Q: The target is the DnaK suppressor protein from Rhizobium.

Target sequence: MSEKMENRLKTLRADLQRRVSAIDADLAAALDPDSEDRVTQLENDQVLMEMRKEAREQIISIDAALERLNHGSFGRCVRCLDPIDPGRLEAIPYTPYCVTCARLAG

Starting nanobody sequence: EVQLVESGGRLVRTGGSLRLSCAASGFTFSSNTMGWFRQAPGKEREVVAAINGDGRNTWHADFVKGRFTISRDNAKNTVYLQMNSLKPEDTAVYYCAALSARGGPYGAGVYYWGQGTQVTVSS

Predicted complex (target, then binder):
């Protein structure tokens, strides 16, 4: 069980890291100061920066989940210590919260 | 800054008892799950026990159930591990950890670690 979940988390992490790297490359190309479409370029950059931020935050959550797997504490809510529902872990394997505590955090 | 300082580790005989303490500072202690972990030579660090912020829910690893008890005193910002019926395989460096319950949507569950305290159980 833990080896399958570990591989799944590592795969998700690798996919997100590739997305971050692609966004970094796009943002570097979009720094052309002579563009006639500067307003459109700035709006596109803001969308890319938000996508990158979300991906980086997911990577942080995945790394924390991998630590919990490694230490034997995976599958329990980090706030209340109740087991996290298996269906929730299937959908969001890096979630640190049970559904109740996720609502309180939101 | 977050600081966790363990104390109480020492040499004890098989069958003995020991109480570890961890003094915490630099964060809102009562809002955070706390845990005890251990690392024996040549092994990975493993969770021993955990306790939620208000102390109402605890969890203990199967290999210590009935022998170890985690507790906390939120007035003193301290978490404890009472260790009874000690065995040579309990020999390890014991670490206190805070599990961040706070953060953005992706950052909760990050560990903050203490320096560790050595527990040695002789036959």
């Amino acid at each position: 069980m833990s080896e399958k979940m570990e591989n799944r988390l590592k795969t998700l992490r690798a996919d997100l890291q590739r997305r971050v790297s692609a966004i970094d490359a796009d943002l570097a190309a979009a720094l052309d100061p002579d563009s006639e479409d500067r307003v459109t370029q700035l709006e596109n950059d803001q969308v890319l920066m938000e996508m990158r931020k979300e991906a980086r935050e997911q990577i942080i959550s995945i790394d924390a989940a991998l630590e919990r797997l490694n230490h034997g504490s995976f599958g329990r809510c980090v706030r209340c210590l109740d087991p996290i529902d298996p269906g929730r872990l299937e959908a969001i394997p890096y979630t640190p919260y049970c559904v109740t505590c996720a609502r309180l955090a939101g | 800054e977050v600081q966790l300082v363990e104390s109480g580790g020492r040499l004890v005989r098989t069958g003995g008892s020991l109480r570890l303490s961890c003094a915490a500072s630099g964060f809102t202690f009562s809002s955070n799950t706390m845990g005890w972990f251990r690392q024996a030579p040549g092994k990975e660090r493993e969770v021993v026990a955990a306790i939620n912020g208000d102390g109402r829910n605890t969890w203990h690893a199967d290999f210590v159930k009935g022998r170890f008890t985690i507790s906390r005193d939120n007035a003193k910002n301290t978490v404890y591990l009472q260790m009874n019926s000690l065995k040579p395989e309990d020999t390890a460096v014991y670490y206190c950890a805070a599990l961040s319950a706070r953060g953005g949507p992706y950052g909760a569950g990050v560990y903050y670690w203490g320096q560790g305290t050595q527990v040695t159980v002789s036959s």

A: Every structure and outcome here reflects a computational prediction of the interface, not a laboratory measurement.

Q: Numbering sequentially along each chain, what does the binder mutation G109A do?

A: It is predicted to improve binding. This CDR3 glycine only grazes target A64, R68 and V78, whereas alanine rests against V78, plausibly adding a useful hydrophobic contact. The loop also adjusts: binder Y106 meets target Y94, and binder G107 and A108 engage target S61, while target Y97 loses a hydrogen bond and a packing contact. This candidate becomes the template, the design that further mutations build on.

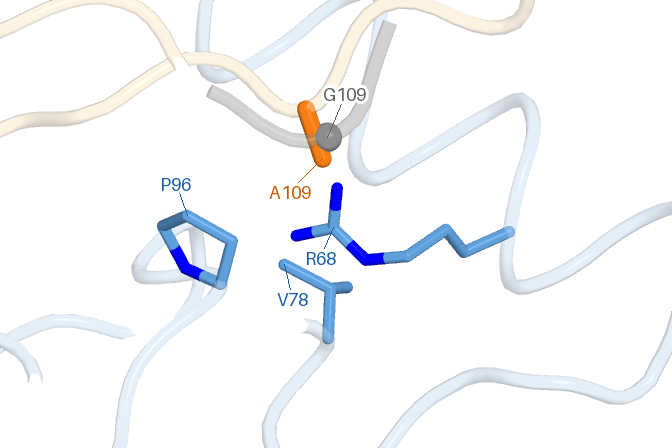
G109A is shown near target R68, V78 and P96, with the old side chain gray, the new one orange and target residues blue. These views use one predicted model apiece and draw its polar contacts as dashes; the description keeps to bonds found in a majority of the models.

Q: What about N52L in CDR2, with P105Q and Y111G in CDR3?

A: This candidate is predicted to bind far worse. In the template, N52 lies against target C80 and L81, and P105 has no steady partner. Y111 packs against target E67, R68 and H71 and hydrogen-bonds to S73. Removing that ring is a plausible cause, but the candidate has no reliable pose, and the mutations cannot be separated.

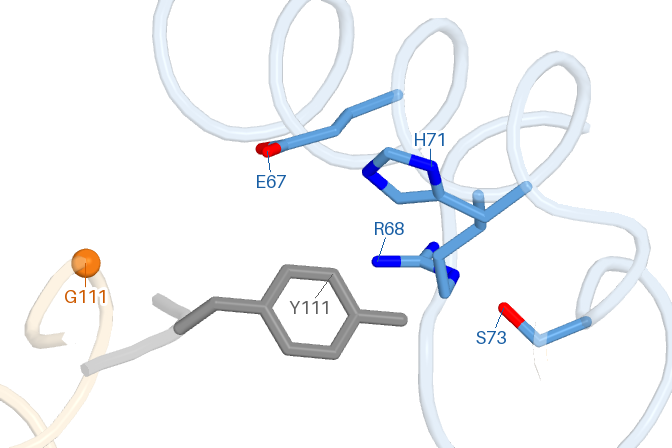
Y111G is overlaid on the template's pose beside target E67, R68, H71 and S73.

Q: How do A101W, R102F and A108I fare in CDR3?

A: The predicted effect is strongly negative. Binder A101 originally sits against target Y97, R102 brushes target I60 and Y97, and A108 contacts target S61. No dependable pose emerges afterward. Bulky groups may not fit where the alanines sit, though no single mutation can be blamed.

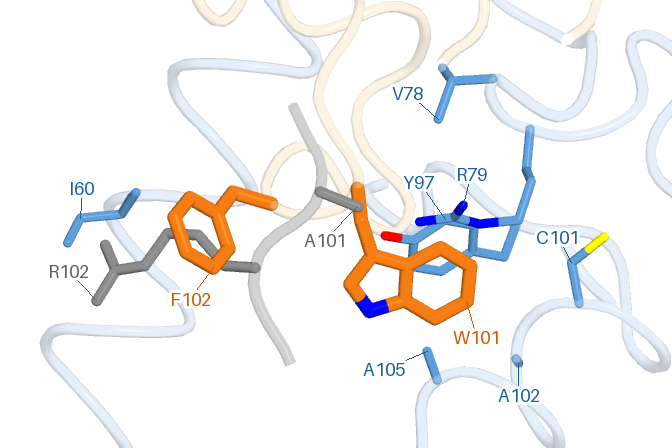
A101W and R102F are overlaid on the template's pose near target I60, V78, R79, Y97, C101, A102 and A105.

Q: And A101Y, P105L and Y111D, in the same loop?

A: This is expected to be a much weaker binder, and its placement is uncertain. The mutations enlarge the residue beside target Y97, remove a proline that may shape the loop, and exchange a well-connected tyrosine for a short acid. Any of these could contribute.

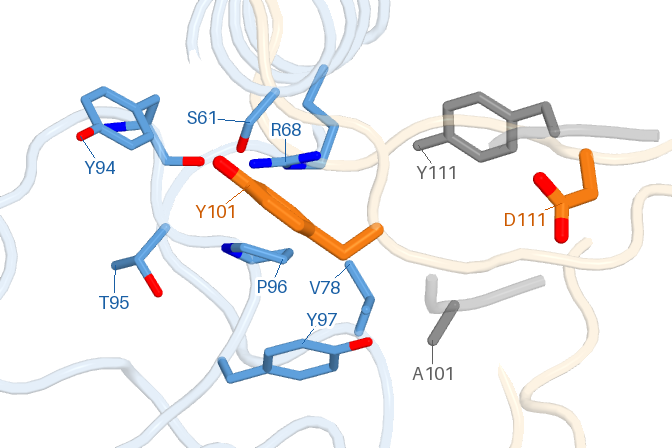
A101Y and Y111D are overlaid on the template's pose among target residues including R68, V78 and Y97.

Q: What does Y111E do alone?

A: It is predicted to impair binding severely, again leaving no trustworthy pose. Here the position is isolated. Glutamate might seem suited to target R68, but it also brings a negative charge near target E67. It probably cannot replace the ring's broad contact with those residues and H71, or the hydrogen bond to target S73.

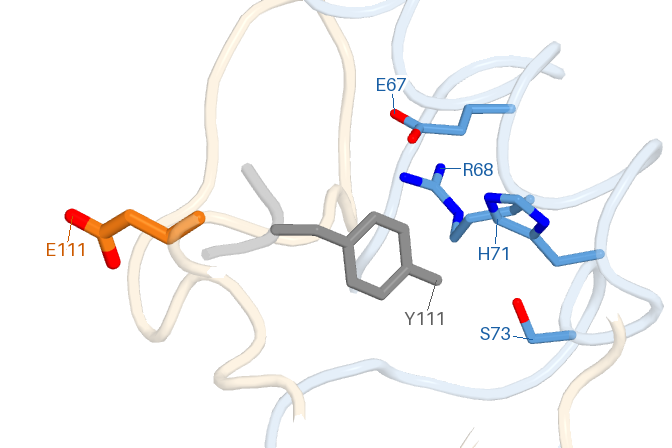
Y111E is overlaid on the template's pose with target E67, R68, H71 and S73.

Q: What happens with R56S in CDR2, plus A101V and V110L in CDR3?

A: The candidate is predicted to bind more tightly. Valine at 101 keeps the contact with target Y97 while offering more nonpolar surface. Leucine at 110 just reaches target A64, where valine has no steady contact, and position 56 stays unengaged. Better hydrophobic fit is possible, but the credit cannot be divided. All three mutations enter the template.

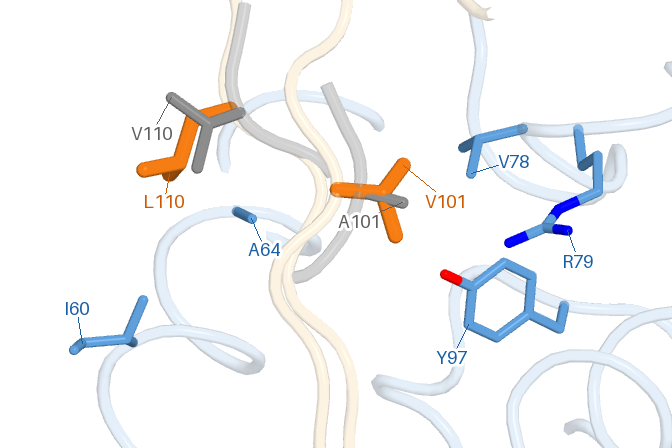
A101V and V110L appear with target I60, A64, V78, R79 and Y97.

Q: How does L99V in CDR3 compare?

A: Predicted binding is about the same. Both side chains pack against target V78, so a shorter hydrophobic residue appears sufficient. The template keeps leucine.

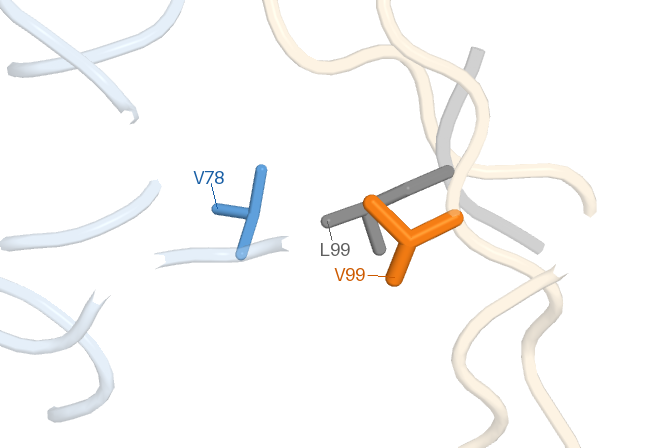
L99V is shown beside target V78.

Q: And G107A, further along that loop?

A: The predicted effect is positive. Alanine retains glycine's backbone hydrogen bond to target S61 and adds packing against target P96 and Y97. A methyl group suits those ring surfaces, apparently outweighing the loss of binder Y106's backbone hydrogen bond to target S61. G107A joins the template.

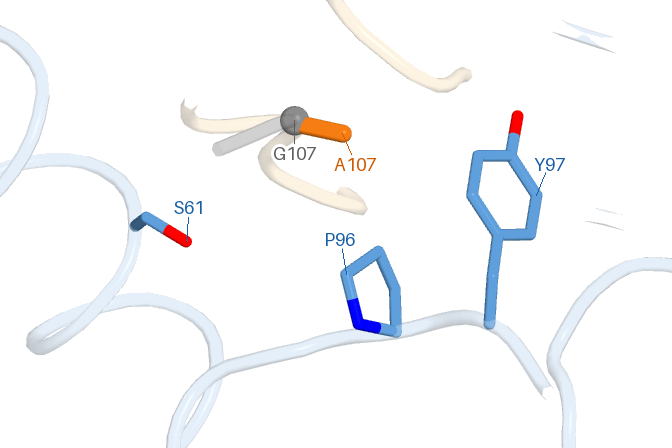
G107A is shown with target S61, P96 and Y97.

Q: What comes of S31G in CDR1, with L99V and S100V in CDR3?

A: Little change in binding is predicted. Positions 31 and 100 have no steady target contact before or after, and V99 still meets target V78. Binder framework residue R45 loses its packing and backbone hydrogen bond with target H71, without evident cost. The template stays as it is.

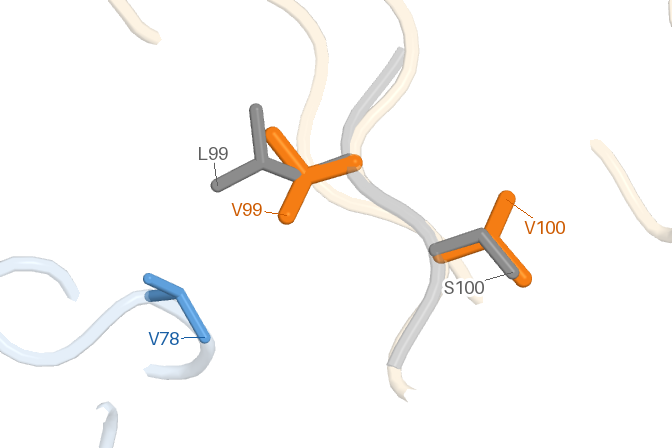
L99V and S100V appear with target V78.

Q: What about T33G, N57A and A108W, one in each CDR?

A: This candidate is predicted to bind far more weakly. In the template, T33 hydrogen-bonds to the backbone of target V78 and R79, and N57 to target D82 and the backbone of C80. A108 fits against target I60 and S61. Lost polar groups and crowding by tryptophan are both reasonable explanations, but the new contacts cannot be placed with confidence.

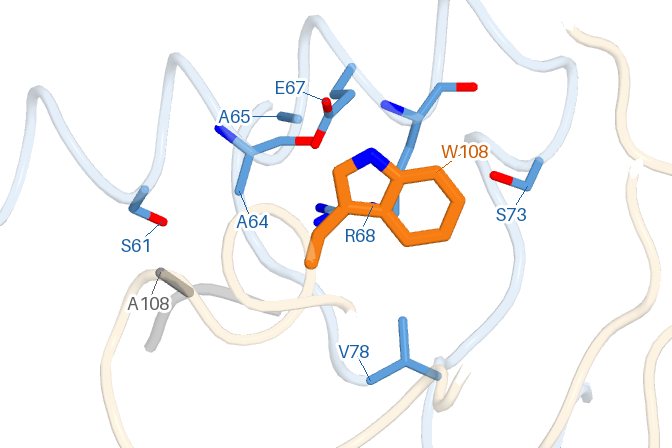
A108W is overlaid on the template's pose among target residues including S61, A64, R68 and V78.

Q: How do V101A, P105A and A109G behave together in CDR3?

A: They are predicted to impair binding greatly. Packing of position 101 against target Y97 and of 109 against target V78 fades to glancing contact, and the new alanine at 105 only brushes target S61. Binder Y106 loses target E54, and A107 loses target S61 and P96. New contacts from binder T33, N52 and A108 apparently fail to compensate. Undoing two earlier mutations while removing a proline may loosen the loop.

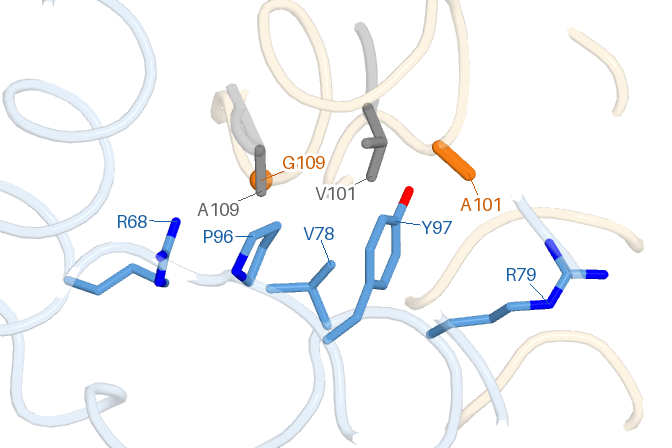
A109G and V101A appear with target R68, V78, R79, P96 and Y97.

Q: What does S31G do by itself?

A: Its predicted effect is roughly neutral. Neither serine nor glycine at this CDR1 position holds a contact with the target, and the mutation is not carried forward.

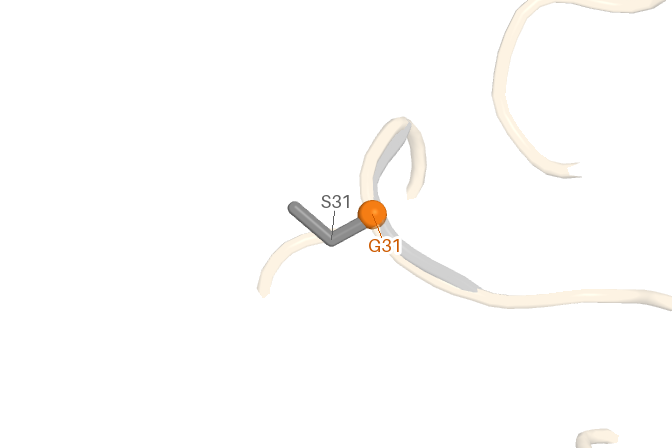
S31G is shown with no target residue close enough to draw.

Q: And N32D in CDR1, with S100E and A107G in CDR3?

A: A much weaker binder is expected. Glycine at 107 keeps the hydrogen bond to target S61, and binder Y106 regains its own, but the alanine's packing against target P96 and Y97 disappears. That reversal probably explains part of the drop. Positions 32 and 100 lack steady partners in either form, so contacts do not account for any added cost of the acids.

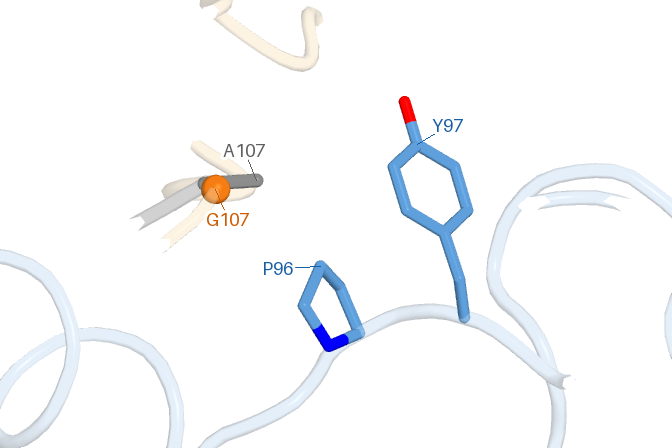
A107G is shown beside target P96 and Y97.

Q: How does N57L in CDR2 turn out?

A: It is predicted to bind worse. Leucine rests against target C80 but cannot make asparagine's hydrogen bonds to that residue's backbone and to D82. Binder T33 also loses its bond to target R79, and N52 its contact with target L81. This site seems to prefer a polar partner over a similarly sized hydrophobic one.

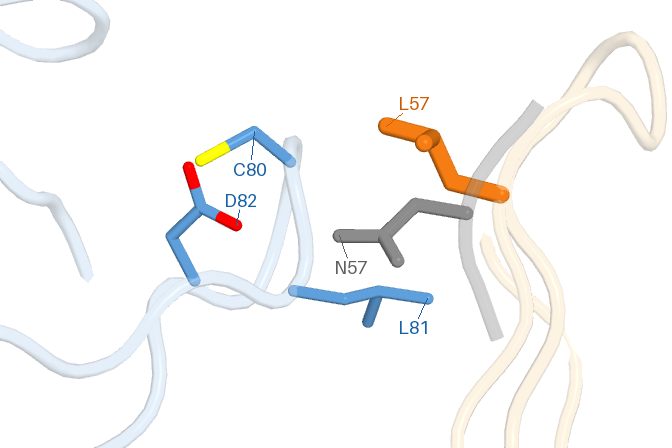
N57L appears with target C80, L81 and D82.

Q: What about G53A, also in CDR2?

A: Binding is predicted to stay about level. Neither residue steadily engages the target, so the added methyl group seems merely tolerated. The template keeps glycine.

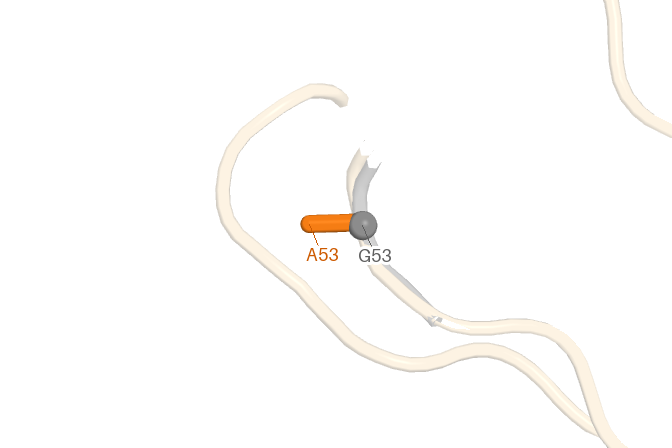
G53A is shown with no target residue near enough to include.

Q: And L99D in CDR3?

A: The predicted effect is large and negative. Leucine packs against target V78, whereas aspartate only skims V78 and R79. Binder R45 loses target H71 and A107 loses target P96, although binder T33, Y106 and A109 gain contacts. Since valine is tolerated here, the likely problem is placing a charge against a nonpolar surface, more than shortening the side chain.

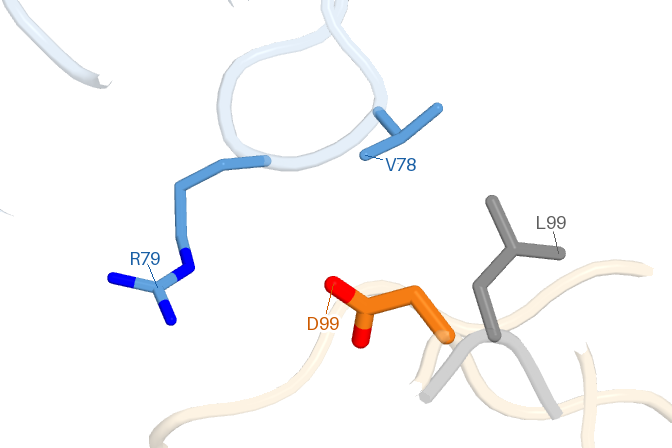
L99D is shown with target V78 and R79.

Q: Which design comes out best overall?

A: It is the template carrying R56S, A101V, G107A, G109A and V110L. It is predicted to bind far better than the starting nanobody, with moderate confidence in the modelled interface.

Final sequence: EVQLVESGGRLVRTGGSLRLSCAASGFTFSSNTMGWFRQAPGKEREVVAAINGDGSNTWHADFVKGRFTISRDNAKNTVYLQMNSLKPEDTAVYYCAALSVRGGPYAAALYYWGQGTQVTVSS

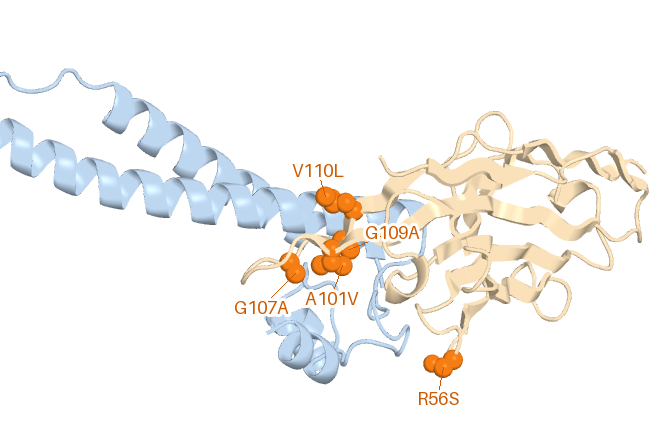
The whole final complex shows the target in pale blue and the binder in pale orange, with side chains that differ from the start as orange spheres.

Q: What does this target want from a binder?

A: The predictions favor compact nonpolar side chains in CDR3. The clearest cases are alanine at 107 against target P96 and Y97, and alanine at 109 against target V78. Leucine or valine suits position 99, also against V78. Valine at 101, beside target Y97, is supported only as part of a group.

They also favor keeping tyrosine at 111 against target E67, R68, H71 and S73, and asparagine at 57 for hydrogen bonds to target C80 and D82. Other modelled contacts are not tested individually: binder T33 bonds to the target backbone at V78 and R79, Y106 lies across target E54, E57, Q58 and Y94, and framework residues F37, R45, V47 and W113 surround target H71.

The predictions argue against acids at 99 or 111, leucine at 57, and glycine at 107 or 109. Aromatics at 101 and bulky residues at 108 also look unfavorable, though that evidence comes only from combined mutations.